A nanobody against enoyl-CoA hydratase, mutation by mutation

The surface of enoyl-CoA hydratase covered in this design exercise was made mostly of loops, with parts of several helices alongside. It offered a mix of charged, polar and hydrophobic side chains to the binder, a nanobody of 122 residues. The structures and the effect of every mutation were computed, not measured.

Target sequence: MNTIQLTKKENYTIVQLNRGKVNAINQQMVNELSTVFDDLQHDESVKGVVLTGIPHFFSAGLDVIELYGYDESQIETFFAAFGSLHIQLARFTKPLVCALTGYAPAGGCVLAIAADYRVMADDEKYTIGLNEVAVNIQVSNNLVTAYAFWLGNSKANQYLLEGKLLTAKEALTSGLIDEVVSLEDVLPQAEKKMKQYLRADESIFKNTKKKLRKQWLNGVEADALKDLNEAVQLWWHPNIRAKMKAFVNSLQGK

Starting nanobody: QWQLVESGGGLVQAGGSLRLSCTASGFTVSKHLMGWYRQTAGNEREWVAFIDTRGGTTYADSVKGRFTISRDNAKNTVYLQMNSLKPEDTAVYYCAAFDEEVGFFGGLKAYWGQGTPVTVSS

A model of the two together, with the target as the first chain:
Amino acid sequence: MNTIQLTKKENYTIVQLNRGKVNAINQQMVNELSTVFDDLQHDESVKGVVLTGIPHFFSAGLDVIELYGYDESQIETFFAAFGSLHIQLARFTKPLVCALTGYAPAGGCVLAIAADYRVMADDEKYTIGLNEVAVNIQVSNNLVTAYAFWLGNSKANQYLLEGKLLTAKEALTSGLIDEVVSLEDVLPQAEKKMKQYLRADESIFKNTKKKLRKQWLNGVEADALKDLNEAVQLWWHPNIRAKMKAFVNSLQGK
Amino acid sequence: QWQLVESGGGLVQAGGSLRLSCTASGFTVSKHLMGWYRQTAGNEREWVAFIDTRGGTTYADSVKGRFTISRDNAKNTVYLQMNSLKPEDTAVYYCAAFDEEVGFFGGLKAYWGQGTPVTVSS
Repeated sequence: MNTIQLTKKENYTIVQLNRGKVNAINQQMVNELSTVFDDLQHDESVKGVVLTGIPHFFSAGLDVIELYGYDESQIETFFAAFGSLHIQLARFTKPLVCALTGYAPAGGCVLAIAADYRVMADDEKYTIGLNEVAVNIQVSNNLVTAYAFWLGNSKANQYLLEGKLLTAKEALTSGLIDEVVSLEDVLPQAEKKMKQYLRADESIFKNTKKKLRKQWLNGVEADALKDLNEAVQLWWHPNIRAKMKAFVNSLQGK
Repeated sequence: QWQLVESGGGLVQAGGSLRLSCTASGFTVSKHLMGWYRQTAGNEREWVAFIDTRGGTTYADSVKGRFTISRDNAKNTVYLQMNSLKPEDTAVYYCAAFDEEVGFFGGLKAYWGQGTPVTVSS
């Protein structure tokens, strides 16, 4: 694994995003995560998963620098794979706890909201949320449904239309995350929650989770195809390409 | 305009020490996540150390116990004290500051210095 580190515990596994500086998500990370979660789903010795990042960055979202250079086939493959990864995580039948070690905007938030429980580091500068509208791109159908599942329709409507990024305190108050602790305590507290979940019978936990997510995941594959087509079309809009180029230049000190 | 200027790089023998400095203008270092990165030719920049707004420090495994990040708020300056240097520490070292502005797909805006070269001879 080049972008993911695994730490096996007695009956759960810690999956750490560990790519570069800010855990920016590229095709390799998506492929590695998809493989890891498929393996962990079918490994009977693994009863749950804690998903975490590096200090200060759970994930800053998609690697716009790398993705900007993708051709039409590559970007279509990427968006299809990333959409499929979100669905795979949301359908993961074992306990999944997210240790948000820092920033988790956009694609980082996409990964985080698939989990059953989210613990976030306490710093005024860390944010979590879906900011698509604030940068003049649309949020996908699947993400609207996922966001409303955790926040309720009213807050999801408000935050998505604003493109709002939430502080840890705002995310806790709204219900987007479940705990706020110091950075050094994020992973230990996520492991504590995992151990609590693992006291339940495995089959009962799995079936209860499936029922809770039934409405969210109903028709999600059909929405994924539609979302893919929209994402690819938007990616090539001249206005979006120009804004992305300016942003990529700013990230590279130009 | 945010600017970062690194200094203190140079040639040093293995086992030696250097202190890198990063002086900021246009913003206050204690109000942002600040870090040091390094880059060897043909490779991506590698994270070395962070100091957060609360003064908490974190380090890459390859430098833990040898490198110390610190800051002097009065001088608006961040330091990297590098001890027990090894030839594999040879790189151009960059200071980074992270703005709270988030762009396309979560890209967090970062500002970089021009870099200061460090060479560790065996």

Residue numbers run sequentially along each chain and follow no antibody scheme. Each candidate was made from the best design so far, and its mutations were carried forward only if it improved on that design.

The first candidate, Phe50Ser/Phe104Gly, was predicted to bind the target worse than the start. It removed aromatic rings from the nanobody's binding loops CDR2 and CDR3. Neither design could be placed reliably on the target, so contacts could not explain the result.

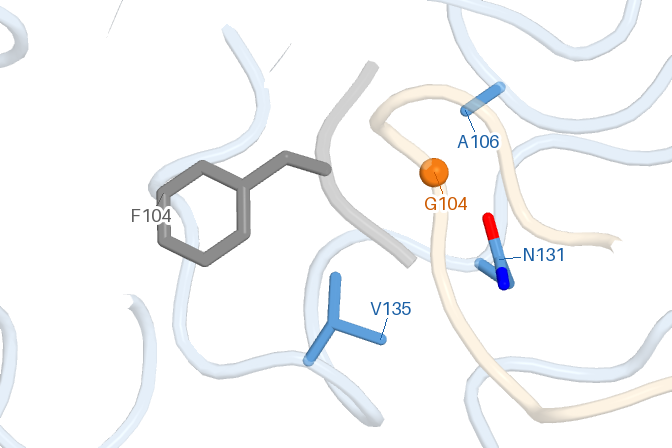
Phe104Gly with the old binder laid onto the new pose, showing the old side chain in gray, the new residue in orange and target Ala106, Asn131 and Val135 in blue. In every panel, a dashed line is a polar contact in that particular model; the description keeps to bonds found in a majority of the models.

With Leu108Asp applied, predicted binding was reduced. A hydrophobic side chain in CDR3 became a charged one, but the nanobody's position remained too uncertain to say what either touched. The start stayed the best design so far.

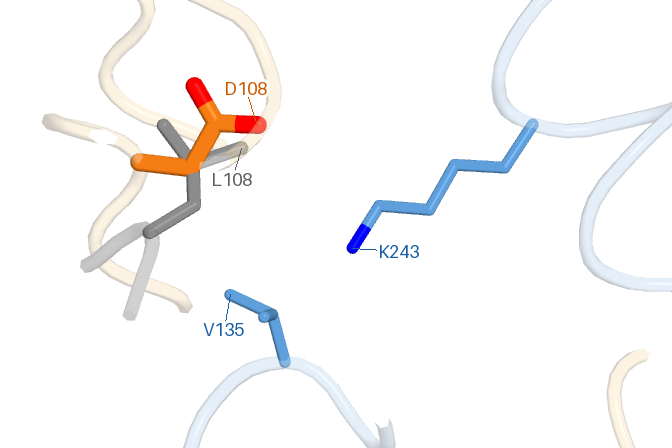
Leu108Asp near target Val135 and Lys243, with the old binder laid onto the new pose.

In modelled binding, Ala110Ser made the nanobody far superior to the start, and it was kept. The binder now settled into a definite position, yet its new serine only grazed target Leu251. So slight a contact did not explain the gain. The added hydroxyl may have acted indirectly, by influencing the shape of CDR3.

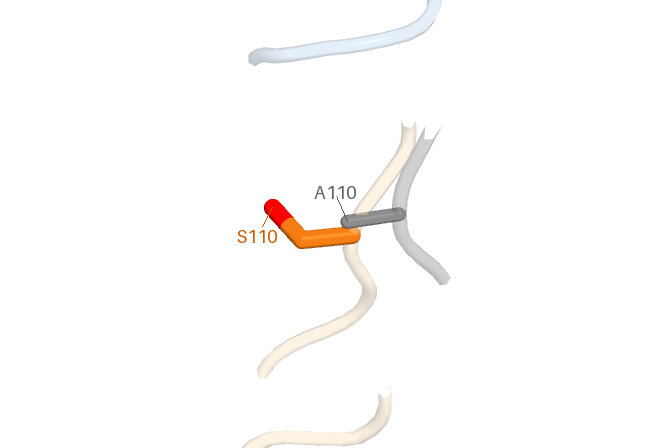
Ala110Ser, with no target residue close enough to be drawn.

The Leu33Val/Phe104Leu variant was expected to bind far worse than the best design so far. In CDR1, Leu33 had rested against target His56 and Phe57, whereas the shorter valine reached only His56. In CDR3, leucine at 104 kept target Val135 and Lys243 but traded Phe247 for Met244. Both mutations thus gave up contact with an aromatic ring, and either could have caused the drop.

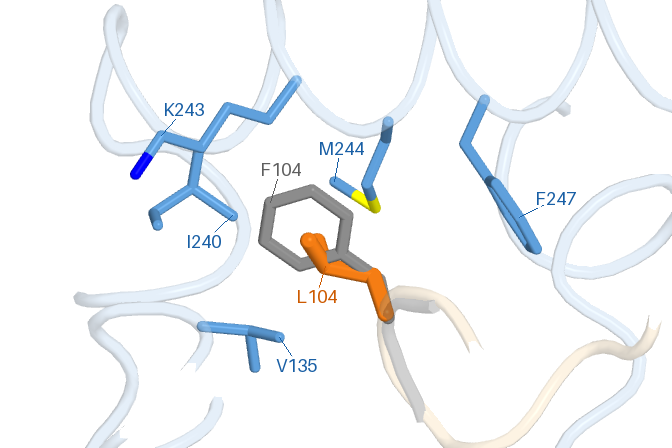
Phe104Leu among target Val135, Ile240, Lys243, Met244 and Phe247.

With Thr58Phe/Phe104Gln, computed binding fell sharply. The new ring in CDR2 kept the threonine's contact with target Pro55 and extended to Leu183 and Glu184, while the glutamine held on to target Phe247 but lost Val135 and Lys243. Elsewhere, the backbone of binder Lys31 lost its hydrogen bond to target Lys125, and binder Phe98 and Val102 parted from target Val22 and Pro105, respectively. This suggested a wider shift that could not be assigned to either mutation.

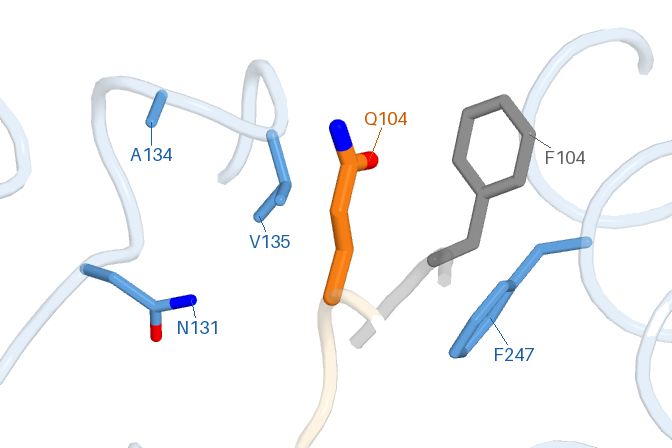
Phe104Gln near target Asn131, Ala134, Val135 and Phe247, with the old binder laid onto the new pose.

Phe98Trp left the nanobody inferior to the best design so far in predicted binding. Both rings lay against target Val22 and Phe57, and binder Leu108 even gained a contact with target Ala60. The contacts gave no clear reason for the loss, though the bulkier indole may have fitted less comfortably.

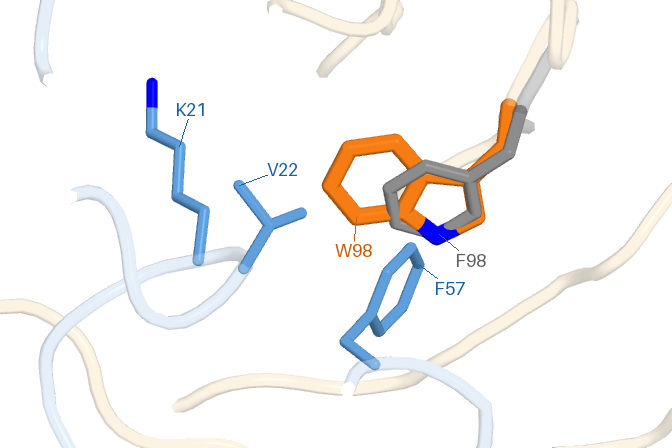
Phe98Trp beside target Lys21, Val22 and Phe57.

The Thr53Arg/Gly107Leu variant was predicted to bind better, and both mutations were carried forward with Ser110. In CDR2, Thr53 had only brushed target Lys125. The long, positive arginine lay against that lysine and formed salt bridges with its acidic neighbours, Asp123 and Glu124. Leucine at 107 pressed against target Ala60 and Phe247, which glycine had hardly reached. Together these gains apparently outweighed the loss of a salt bridge from binder Glu100 to target Lys125, and of hydrogen bonds from the backbones of binder Lys31 and Gly103 to target Lys125 and Asn131, respectively.

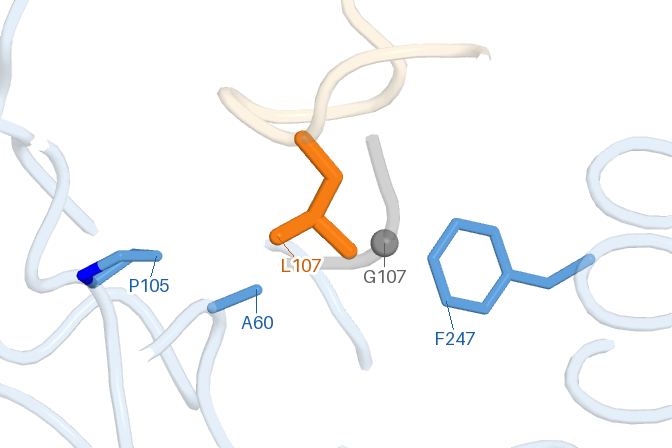
Gly107Leu near target Ala60, Pro105 and Phe247, with the old binder laid onto the new pose.

With Phe98His/Leu108Phe applied, modelled binding was greatly reduced. Binder Phe98 and Leu108 had both leaned on target Phe57, with the leucine also meeting target Tyr103, and the variant could no longer be placed reliably. A more polar ring at 98, a bulkier group at 108, or both may have spoiled this hydrophobic cluster.

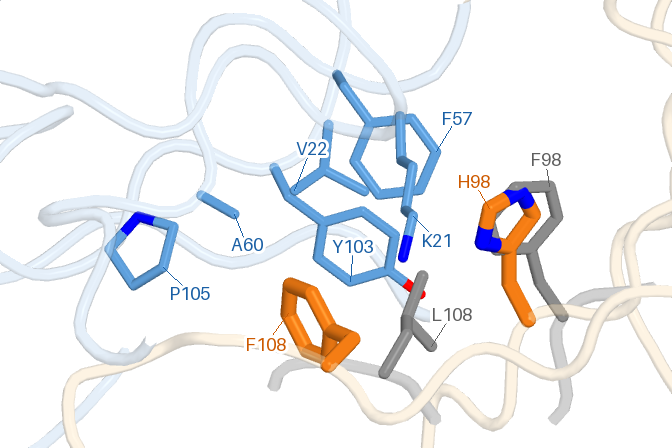
Phe98His/Leu108Phe with target Lys21, Val22, Phe57, Ala60, Tyr103 and Pro105.

In expected binding, Arg53Ser/Phe104Asp put the nanobody behind the best design so far. Serine made no lasting contact with the target, giving up the salt bridges to Asp123 and Glu124. Aspartate only skimmed target Phe247, where the phenylalanine had sat firmly. The lost charge pairing was a plausible cause, but it was not tested alone.

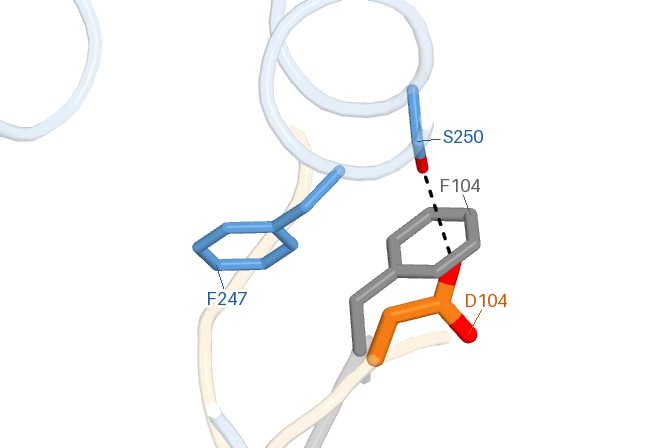
Phe104Asp beside target Phe247 and Ser250.

The Phe50Tyr/Arg54Leu variant was computed to bind worse. Binder Phe50 had covered target Ile54, Pro55, His56 and Phe57, and tyrosine kept all but Ile54. Binder Arg54 had formed salt bridges with target Asp123 and Glu124, while the uncharged leucine found no steady partner. New CDR3 contacts with target Leu62, Lys243 and Leu251 evidently did not compensate.

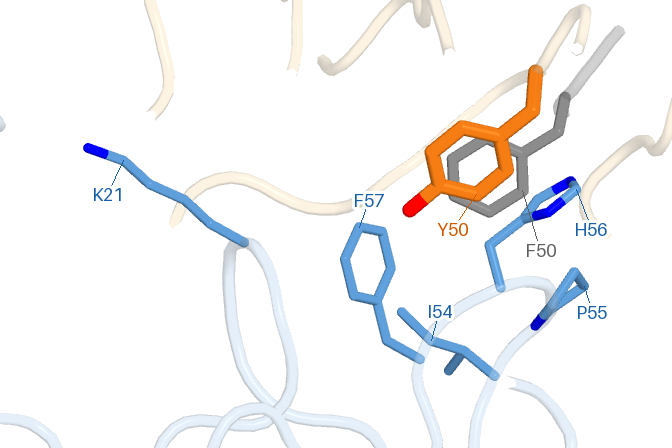
Phe50Tyr with target Lys21, Ile54, Pro55, His56 and Phe57.

With Phe50Ala/Gly106Tyr, predicted binding dropped steeply, and the nanobody had no dependable position on the target. Alanine removed the ring that had covered target Ile54 through Phe57. Tyrosine added bulk to CDR3 where a flexible glycine had just grazed target Leu165. A gap at one site or crowding at the other could have been responsible.

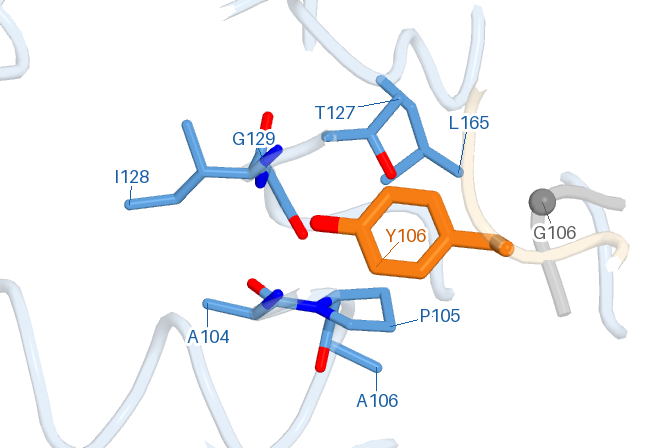
Gly106Tyr near target Pro105, Ala106, Thr127 and Leu165, with the variant laid onto the earlier design's pose.

Glu100Gly/Leu107Gly made the nanobody superior to the best design so far in modelled binding, and both mutations were kept, returning position 107 to its original glycine. Binder Glu100 had rested on target Lys125, whereas Gly100 only brushed target Tyr103, and Gly107 loosened the hold on target Ala60 and Phe247. The gains came in the stretch between them. The backbone of binder Gly103 regained its hydrogen bond to target Asn131, binder Phe104 met target Lys243, and binder Phe105 formed a backbone-to-backbone hydrogen bond with target Leu62. The glycines may have freed CDR3 to seat its tip better.

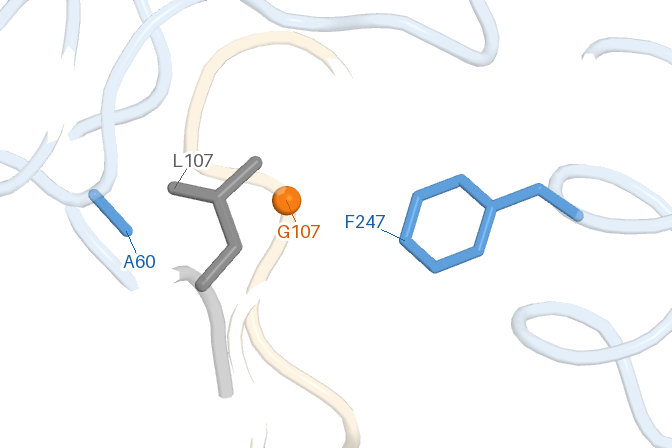
Leu107Gly beside target Ala60 and Phe247, with the old binder laid onto the new pose.

The Leu33Gly/Arg54Leu variant was expected to bind far worse. Binder Leu33 had sat against target His56 and Phe57, and binder Arg54 had by now been donating a hydrogen bond to the backbone of target Asp122. Glycine had no side chain to bury, and leucine's could not donate such a bond. The variant's placement was uncertain, and the two effects could not be separated.

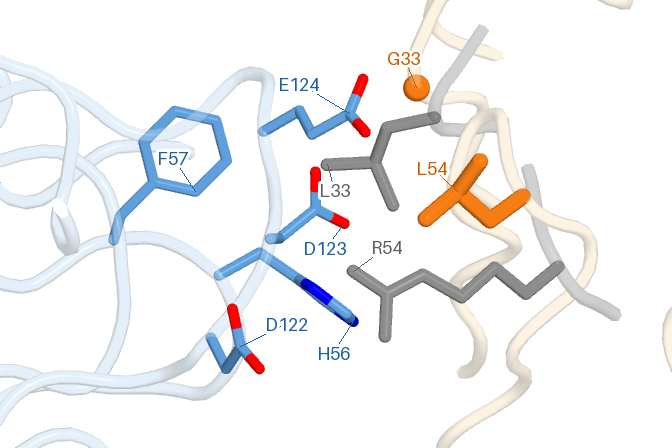
Leu33Gly/Arg54Leu with target His56, Phe57, Asp122, Asp123 and Glu124.

With Phe104Glu applied, computed binding was roughly maintained, so the mutation was not adopted. The phenylalanine had nestled among target Val135, Ile137, Lys243, Met244 and Phe247, while glutamate touched that area only lightly. Binder Gly103 lost its bond to target Asn131. Binder Phe105 left target Leu62, but bonded to the backbone of target Val135 and settled against Asn136 and Ile240. That rearrangement may have made up for the missing ring, and it cautioned against blaming position 104 for the earlier paired losses.

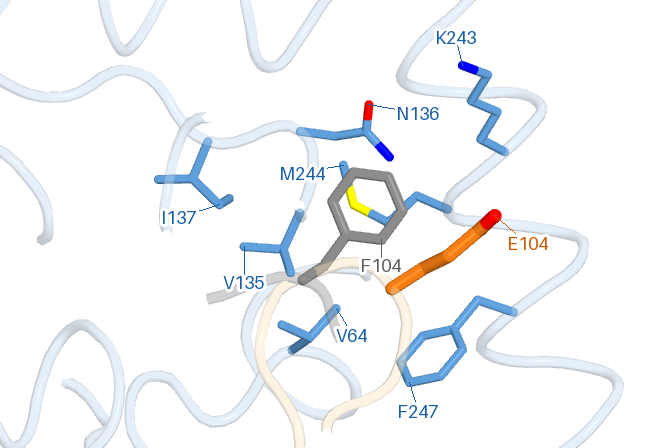
Phe104Glu among target Val64, Val135, Asn136, Ile137, Lys243, Met244 and Phe247.

In predicted binding, Phe50Trp made the nanobody inferior to the best design so far. Tryptophan kept the contacts with target Pro55, His56 and Phe57 and added Ile54, but binder Asp52 lost touch with target His56. The larger ring may have gained its reach by disturbing the fit of its neighbours.

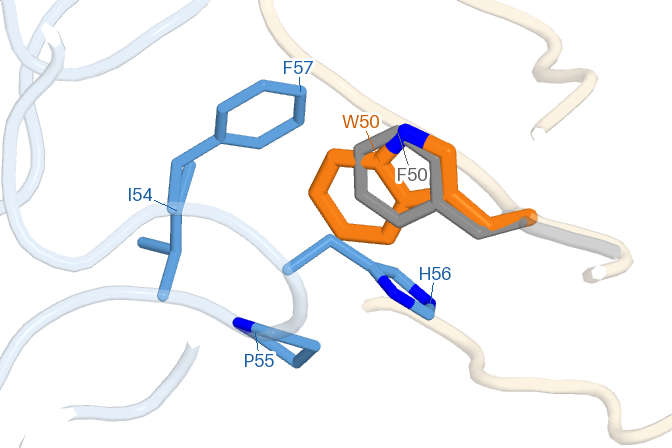
Phe50Trp beside target Ile54, Pro55, His56 and Phe57.

The Phe50Thr variant was predicted to bind far worse. Threonine reached only target His56, losing Pro55 and Phe57. In the nanobody's framework, Trp47 came away from target Ile54, and Glu44 left target Arg19 and ended up near the like-charged target Glu66. With tryptophan also falling short, phenylalanine seemed to have the size and flat shape that best suited this loop.

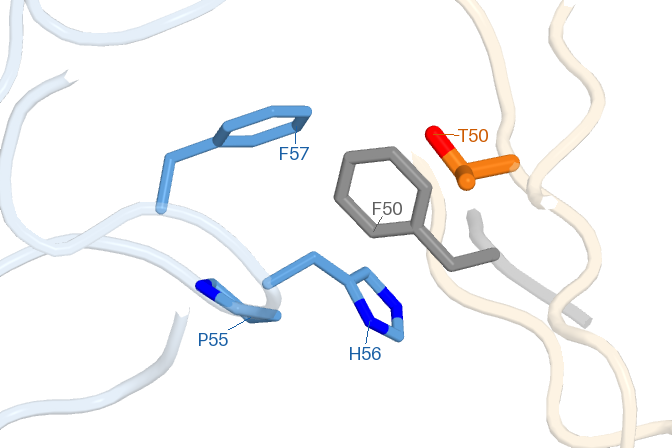
Phe50Thr beside target Pro55, His56 and Phe57.

The best design overall was Thr53Arg/Glu100Gly/Ala110Ser. It was predicted to bind far better than the start, with a confidently modelled interface.

Its sequence: QWQLVESGGGLVQAGGSLRLSCTASGFTVSKHLMGWYRQTAGNEREWVAFIDRRGGTTYADSVKGRFTISRDNAKNTVYLQMNSLKPEDTAVYYCAAFDGEVGFFGGLKSYWGQGTPVTVSS

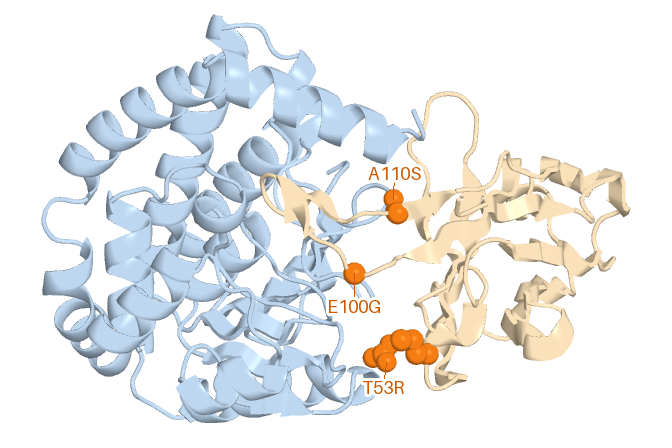
The whole final complex, with the target in pale blue, the binder in pale orange and Thr53Arg/Glu100Gly/Ala110Ser as orange spheres.

The predictions favored a close hydrophobic fit around the target loop from Ile54 to Phe57, supplied by binder Leu33, Trp47, Phe50, Phe98 and Leu108. Beside it, they favored arginines at binder positions 53 and 54, facing the acidic target stretch from Asp122 to Glu124. The framework contributed too, with binder Tyr37 and Trp112 against target Lys21 and binder Glu44 paired with target Arg19, although those positions were never varied.

In CDR3, the predictions favored serine at 110 and glycines at 100 and 107, the latter tested as a pair. The loop's tip made backbone hydrogen bonds to target Leu62 and Asn131 and set Phe104 and Phe105 against a largely hydrophobic surface, though position 104 also tolerated glutamate. The clearest changes to avoid were tryptophan at binder positions 50 or 98 and a small side chain such as threonine at 50. On the weaker evidence of paired mutations, the predictions also disfavored shrinking binder Leu33, enlarging Leu108 or removing either CDR2 arginine.